# Reshaping a minibinder for a Barstar family protein

The target is a Barstar family protein from Sphingomonadaceae, or possibly one domain of it.

Target sequence: MRTIELDASNWRSFPDFYEALLAGLGAPDWHGRNLDALIDSMVYGGINTIERPFRIQVIGVATAGKDAVDELRNAIVALVEEGAECVISGDCASIEIGPAGKAD

Starting binder: PETLAELLRRFAKGDGEAKEEILRLAREGDPEIRRRAIKALGHFVFDEEARAAMAEALEREPPSEADRRYLLRVLEEAQ

Predicted structure:
């Protein structure tokens, strides 16, 4: 399973979250910076270089700006509703998107 | 049939026919296809018709609190 590590320690606001995450996923330049777009690309797939199954490991969360951490939490809530396994604990967070449930 | 990912890439290049097909999928078809098409429109929130389709979907199925806050942010930024 591919693991992408993101360092959140210098994130100030929610755009920093999207910049880091989308770069890690190899997203196209036109990728939307919102939760619907994340679900489309991370759960349904087909547009990022990184395809499921994959894991996002975020470190340095404790020193990140509140706005950025709030958006990380919003993404986690949305992705868990789509079947992702996500954890936030202490200075770390993880998002795991398992194999596609069926042939697409 | 062309996948949503293929349609998205064409729409990103300015293909109006791809845009119309995504919008059709978002309005018509079974609920799962509509839901996936609405998520895909999140890539193009600056497009007036994409925003209209997303707003219409909100009225049909009120979102959770987290989704509501996110959608309000998206709609505000598109202004």
């Amino acid at each position: 399973m591919r693991t992408i590590e993101l360092d959140a320690s210098n994130w100030r606001s929610f755009p920093d979250f999207y910049e880091a995450l989308l770069a890690g996923l190899g997203a196209p330049d036109w990728h939307g910076r919102n939760l619907d777009a994340l679900i489309d690309s991370m759960v349904y797939g087909g547009i990022n270089t990184i395809e499921r199954p994959f894991r996002i490991q975020v470190i340095g969360v404790a020193t990140a700006g509140k706005d950025a951490v709030d958006e990380l939490r919003n993404a986690i809530v949305a992705l868990v509703e789509e079947g992702a396994e996500c954890v936030i604990s202490g200075d770390c967070a993880s998002i795991e998107i398992g194999p596609a449930g069926k042939a697409d | 049939p062309e996948t949503l990912a293929e349609l998205l890439r064409r729409f990103a290049k300015g293909d109006g026919e791809a845009k119309e097909e995504i919008l059709r999928l978002a309005r018509e078809g079974d609920p799962e296809i509509r839901r996936r098409a609405i998520k895909a429109l999140g890539h193009f929130v600056f497009d007036e018709e994409a925003r209209a389709a997303m707003a219409e979907a909100l009225e049909r199925e009120p979102p959770s609190e987290a989704d509501r806050r996110y959608l309000l942010r998206v709609l505000e930024e598109a202004q």

Every structure and outcome here comes from computation, and none has been measured in an experiment.

## 1. F44Y + Y70F

The binder's loop residue Phe44 rests on target Trp30, while its Tyr70, in helix 5, touches target Leu35 and hydrogen-bonds to Asn34 and the Asp36 backbone. How does F44Y + Y70F alter the interaction?

The predicted interaction is greatly diminished, with no reliable binding mode. One ring gains a hydroxyl and the other loses one, and either could be responsible. The starting design remains the running best.

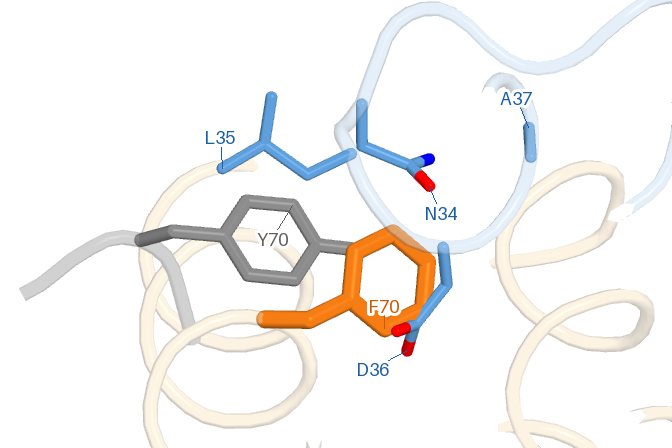
Y70F overlaid on the earlier pose, with the old side chain gray, the new one orange, and target Asn34, Leu35, Asp36 and Ala37 blue. Dashes in these pictures mark polar contacts in a single prediction; the description keeps to bonds found in a majority of the models.

## 2. L8F

Leu8, in binder helix 1, lies against target Trp30. Would L8F hurt the binder's grip?

Yes, it is predicted to weaken binding sharply, leaving no dependable pose. Phenylalanine is still hydrophobic, so the trouble may be the shape of its rigid ring.

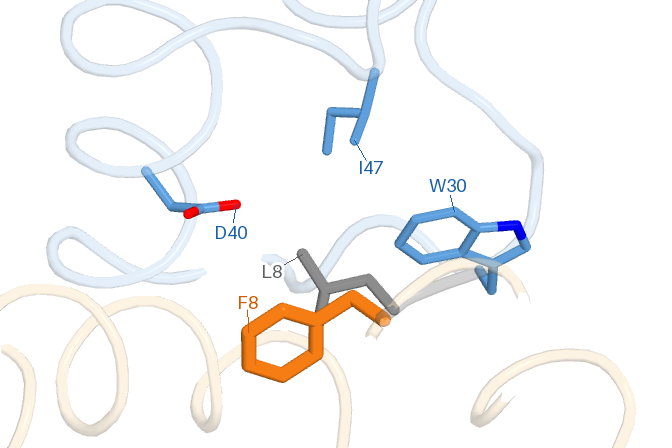
L8F overlaid on the earlier pose, beside target Trp30, Asp40 and Ile47.

## 3. R36I + G42Y

In binder helix 3, Arg36 leans on target Tyr44, and the Gly42 backbone hydrogen-bonds to target Asn34. Does the binder attach better after R36I + G42Y?

No, it is expected to attach far less well, and its placement becomes uncertain. Tyrosine may not fit where glycine sits, though the isoleucine could also contribute.

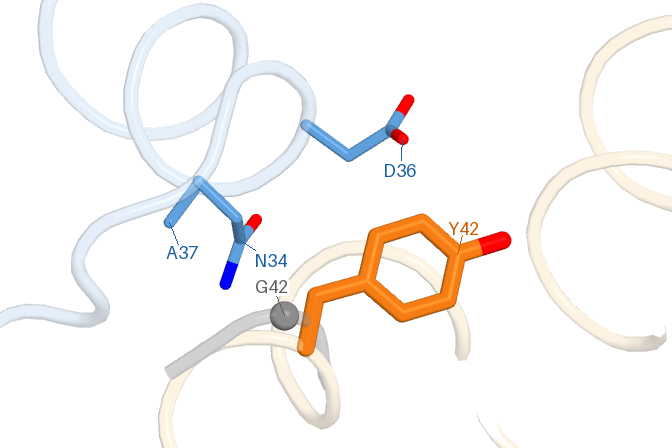
G42Y with target Asn34, Asp36 and Ala37.

## 4. A40Y

Ala40, in binder helix 3, only grazes target Asp40. What does A40Y do to the interaction?

The computed interaction is much weaker, and no convincing complex forms. A space that suits a methyl group is probably too tight for an aromatic ring.

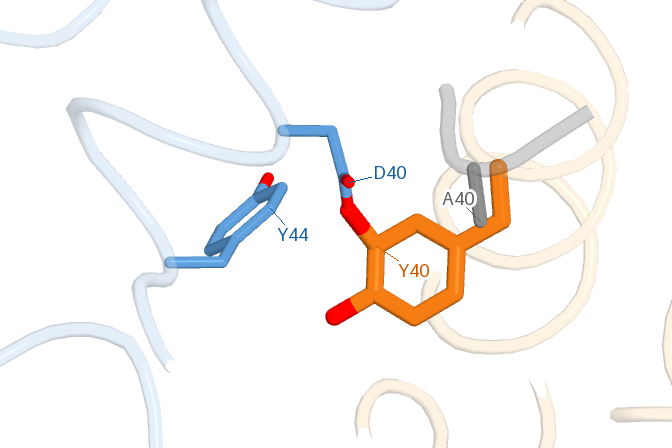
A40Y with target Asp40 and Tyr44.

## 5. A5K + R36D

The binder's Ala5, in helix 1, sits against target Gly46, and its Arg36 against target Tyr44. Would A5K + R36D loosen the binder's hold?

Yes, predicted binding falls steeply, with no trustworthy pose. Lysine may crowd the target loop, and aspartate lacks arginine's long stem for packing, but this variant cannot separate the effects.

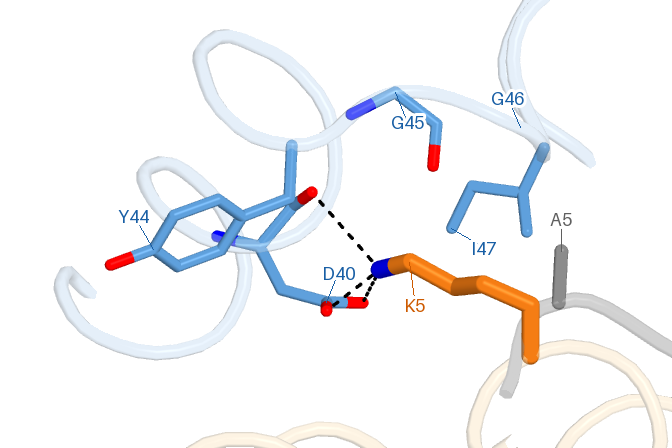
A5K with target Tyr44, Gly45, Gly46 and Ile47.

## 6. L8Y

The running best still has Leu8 against target Trp30. Does L8Y help it attach?

No, modelled attachment is far poorer, and the binder finds no clear seat. Tyrosine fares like phenylalanine, suggesting that this spot prefers a branched aliphatic side chain to a flat ring.

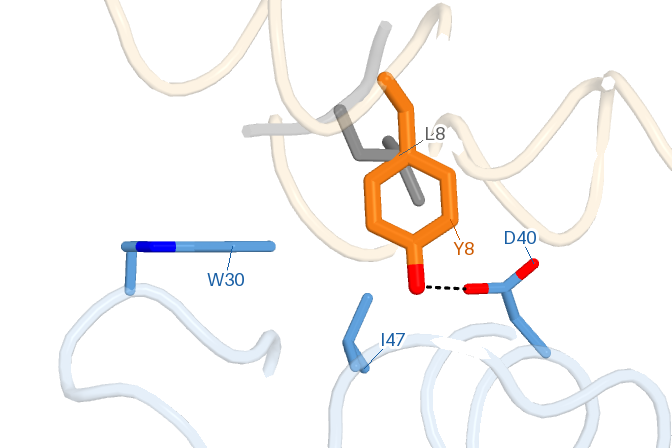
L8Y with target Trp30, Asp40 and Ile47.

## 7. L8H + A40K

The binder's Leu8 meets target Trp30, and its Ala40 brushes target Asp40. How does L8H + A40K change the interaction?

It is severely diminished in the prediction, with no well-defined complex. Lysine could in principle pair with target Asp40, but its length, another ring at binder position 8, or both may spoil the fit.

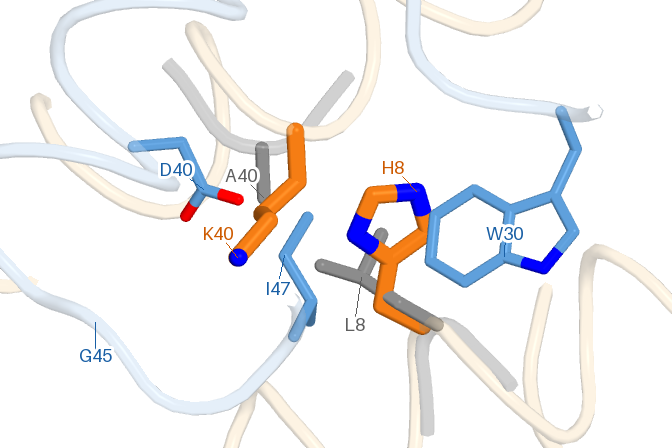
L8H + A40K overlaid on the earlier pose, near target Trp30, Asp40, Gly45 and Ile47.

## 8. G42R

The binder's Gly42 contacts target Asn34 through a backbone hydrogen bond. Would G42R hurt the grip?

Yes, binding is predicted to weaken. Arg42 keeps that bond and adds packing and a salt bridge with target Asp36. However, binder His43 stops packing against target Asp40 and Ile47, and binder Asp67 trades one like-charged target neighbor, Glu81, for another, Asp36. Making room for arginine seems to cost more than the salt bridge repays.

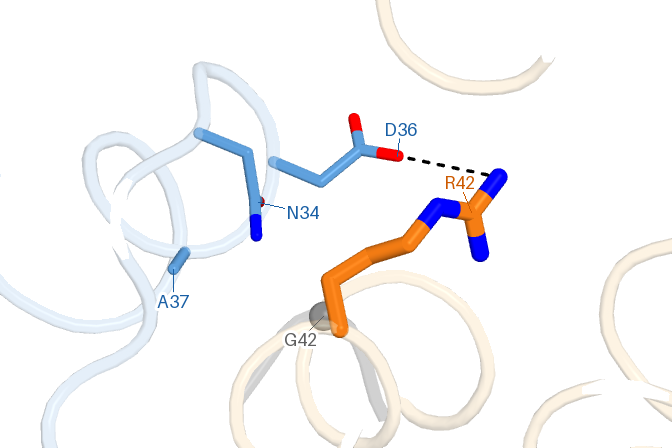
G42R with target Asn34, Asp36 and Ala37.

## 9. H43F

His43, in binder helix 3, nestles among target Trp30, His31, Ala37, Asp40 and Ile47, hydrogen-bonding to Asp40 and the Gly32 backbone. Is attachment better after H43F?

No, it is predicted to be far worse, and no credible pose emerges. Phenylalanine has no ring nitrogens, so it would probably leave both polar partners unsatisfied.

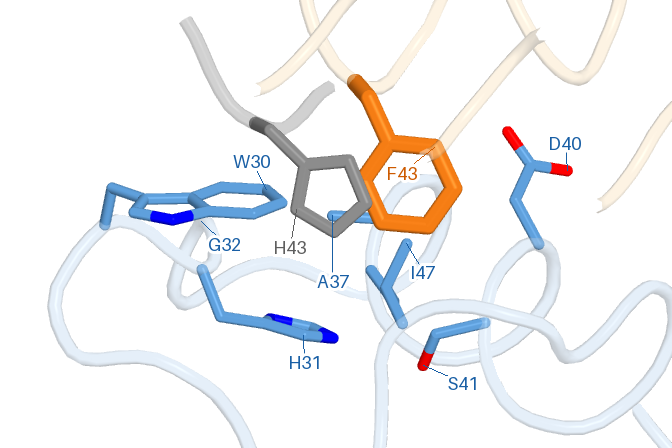
H43F among target Trp30, His31, Gly32, Ala37, Asp40 and Ile47.

## 10. F46D

Phe46 lies in a binder loop and makes no lasting contact with the target. How does F46D affect the interaction?

The predicted interaction is enhanced, and this variant becomes the running best. Asp46 has no steady target partner either, and binder Tyr70 loses its hydrogen bond to the target's Asp36 backbone, so the contacts do not explain the gain.

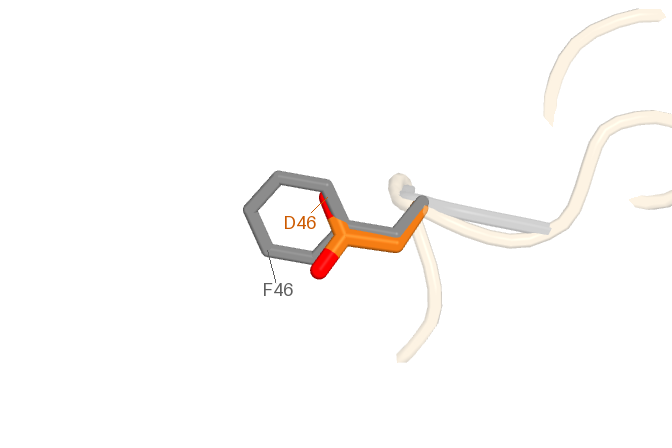
F46D, with no target residue near enough to draw.

## 11. I38P

Ile38, in binder helix 3, just skims target Asp36. Would I38P weaken the binder's hold?

No, predicted binding holds roughly steady, and the substitution is not kept. The pose shifts, separating binder His43 from target Ile47 and binder Tyr70 from target Leu35, and breaking binder Arg73's salt bridge with target Glu71. Proline often distorts helices, which may explain the shift, but why the losses cost so little is unclear.

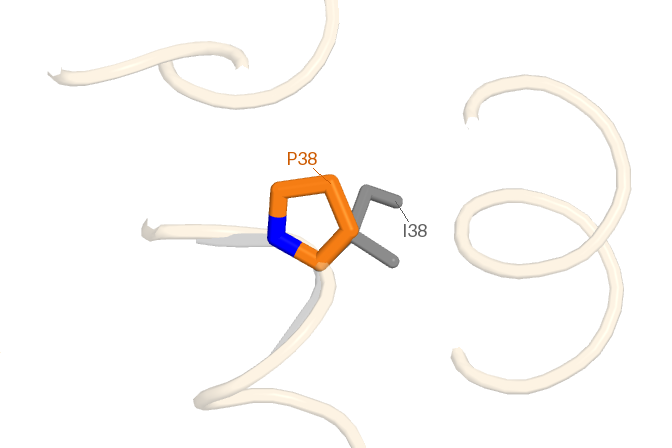
I38P, with no target residue in drawing range.

## 12. F11W

Phe11, in binder helix 1, has no consistent partner on the target. Does the binder attach better with F11W?

Yes, it is predicted to attach better, so F11W joins F46D in the running best. Trp11 makes no persistent target contact either. The larger ring might steady the binder's own fold, but the interface offers no explanation.

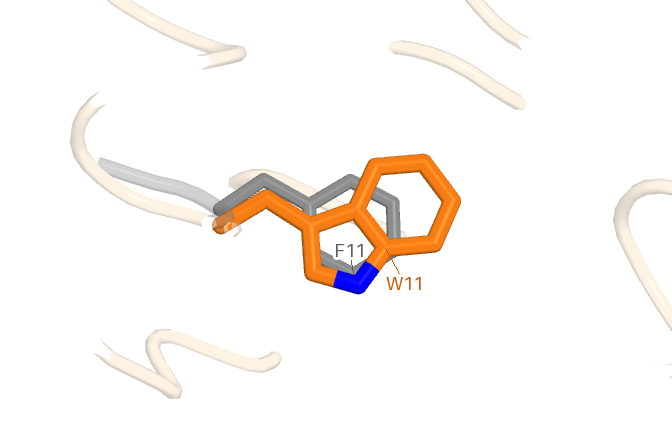
F11W, with no target residue close enough to show.

## 13. A40K + H43I

The binder's Ala40 lightly touches target Asp40, while its His43 hydrogen-bonds to target Asp40 and Gly32 and rests against Trp30, His31 and Ala37. What does A40K + H43I do to the interaction?

The computed interaction is greatly diminished, without a reliable pose. Isoleucine cannot make histidine's side-chain hydrogen bonds, and lysine may be too bulky. Either could account for the drop.

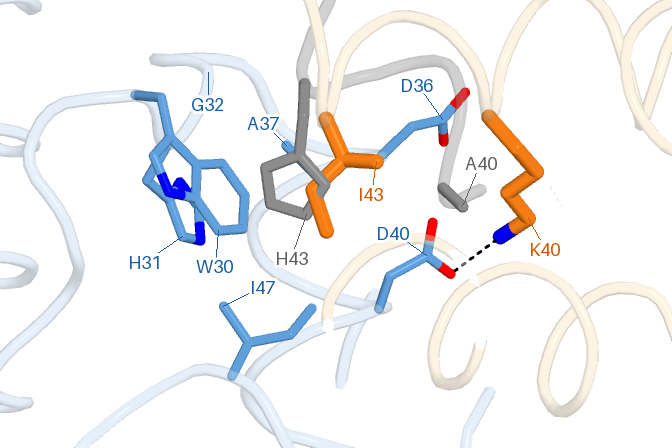
A40K + H43I with target Trp30, His31, Gly32, Ala37 and Asp40.

## 14. G42Q + R69F

The binder's Gly42 backbone hydrogen-bonds to target Asn34, and its Arg69, in helix 5, to target Asn74. Would G42Q + R69F hurt the grip?

Yes, binding is expected to be much weaker. Gln42 keeps the backbone bond and presses against target Asp36 and Ala37, but Phe69 finds no steady partner. Binder Lys39 and His43 lose packing with target Asp40, as does binder Tyr70 with target Asn34. Crowding and the lost hydrogen bond may both matter.

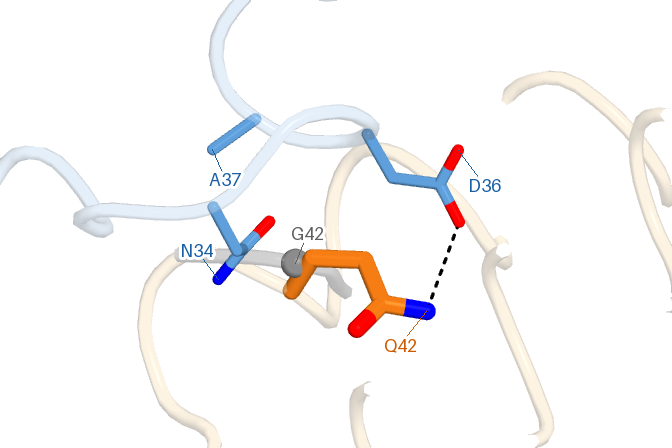
G42Q with target Asn34, Asp36 and Ala37.

## 15. R36V + I38Y

The binder's Arg36 lies against target Tyr44, and its Ile38 scarcely reaches target Asp36. Does R36V + I38Y improve attachment?

No, modelled attachment is far poorer. Val36 still meets target Tyr44, but binder Lys39 no longer does, and Tyr38 makes no lasting target contact. Valine's low helix propensity or tyrosine's bulk might unsettle helix 3.

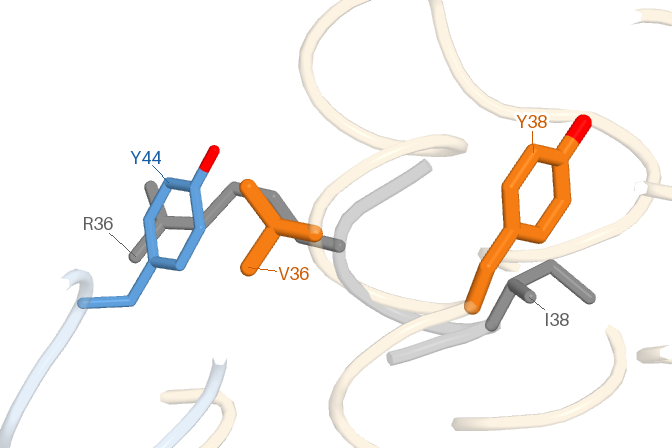
R36V + I38Y with target Tyr44.

## 16. P63L + E77R

Neither Pro63, in a binder loop, nor Glu77, in binder helix 5, steadily touches the target. How does P63L + E77R alter the interaction?

The predicted interaction is enhanced, and both substitutions are kept. Leu63 has no steady target contact, while Arg77 lies against target Phe14 and forms a salt bridge with Glu71. Binder Tyr70 gains packing with target Ile39 and Ala78, although binder Lys39 and His43 lose some packing and binder Asp67 nears the like-charged target Glu82. Reversing the charge opposite target Glu71 is a plausible cause, but neither substitution is tested alone.

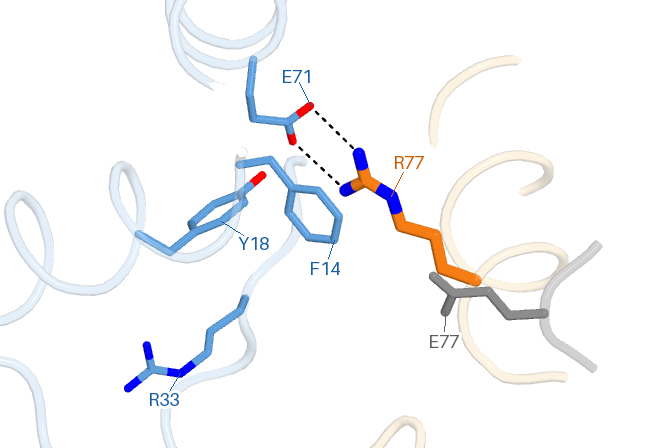
E77R with target Phe14, Tyr18, Arg33 and Glu71.

## What this target wants from a binder

The best design overall is F11W + F46D + P63L + E77R. It is predicted to bind far better than the start, with a confidently modelled interface.

Final binder: PETLAELLRRWAKGDGEAKEEILRLAREGDPEIRRRAIKALGHFVDDEEARAAMAEALEREPLSEADRRYLLRVLERAQ

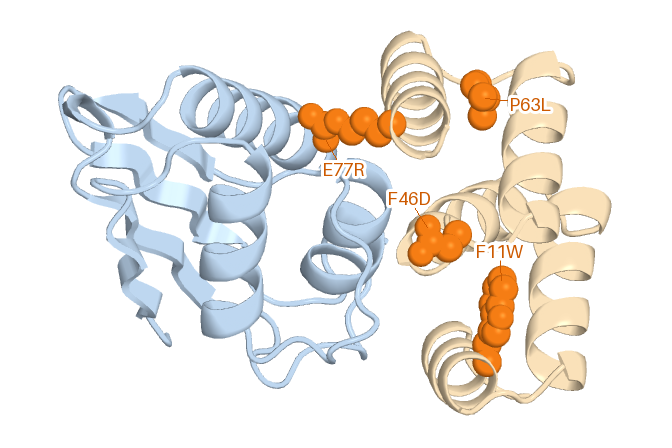
The final complex, with the target pale blue, the binder pale orange and the substituted side chains as orange spheres.

The predictions favor histidine at binder position 43, where it both packs near target Trp30 and hydrogen-bonds to target Gly32 and Asp40. The binder's hydrophobic Leu8, Ala12 and Phe44 also cover that tryptophan, its Ala5 and Arg9 meet target Gly46, and its Arg36 rests on target Tyr44. Binder Tyr70 supplies aromatic packing against target Leu35, Ile39 and Ala78.

Long, positive side chains appear to suit the target's acidic residues where there is room. Binder Arg35 pairs with target Glu82, binder Lys39 with target Asp36, and binder Arg73 and Arg77 with target Glu71. The predictions also favor Trp11 and Asp46 in the binder, although neither steadily touches the target.

They argue against rings at binder position 8, replacing His43, and bulky side chains in place of Ala40 or Gly42, even when the larger residue offers a new salt bridge.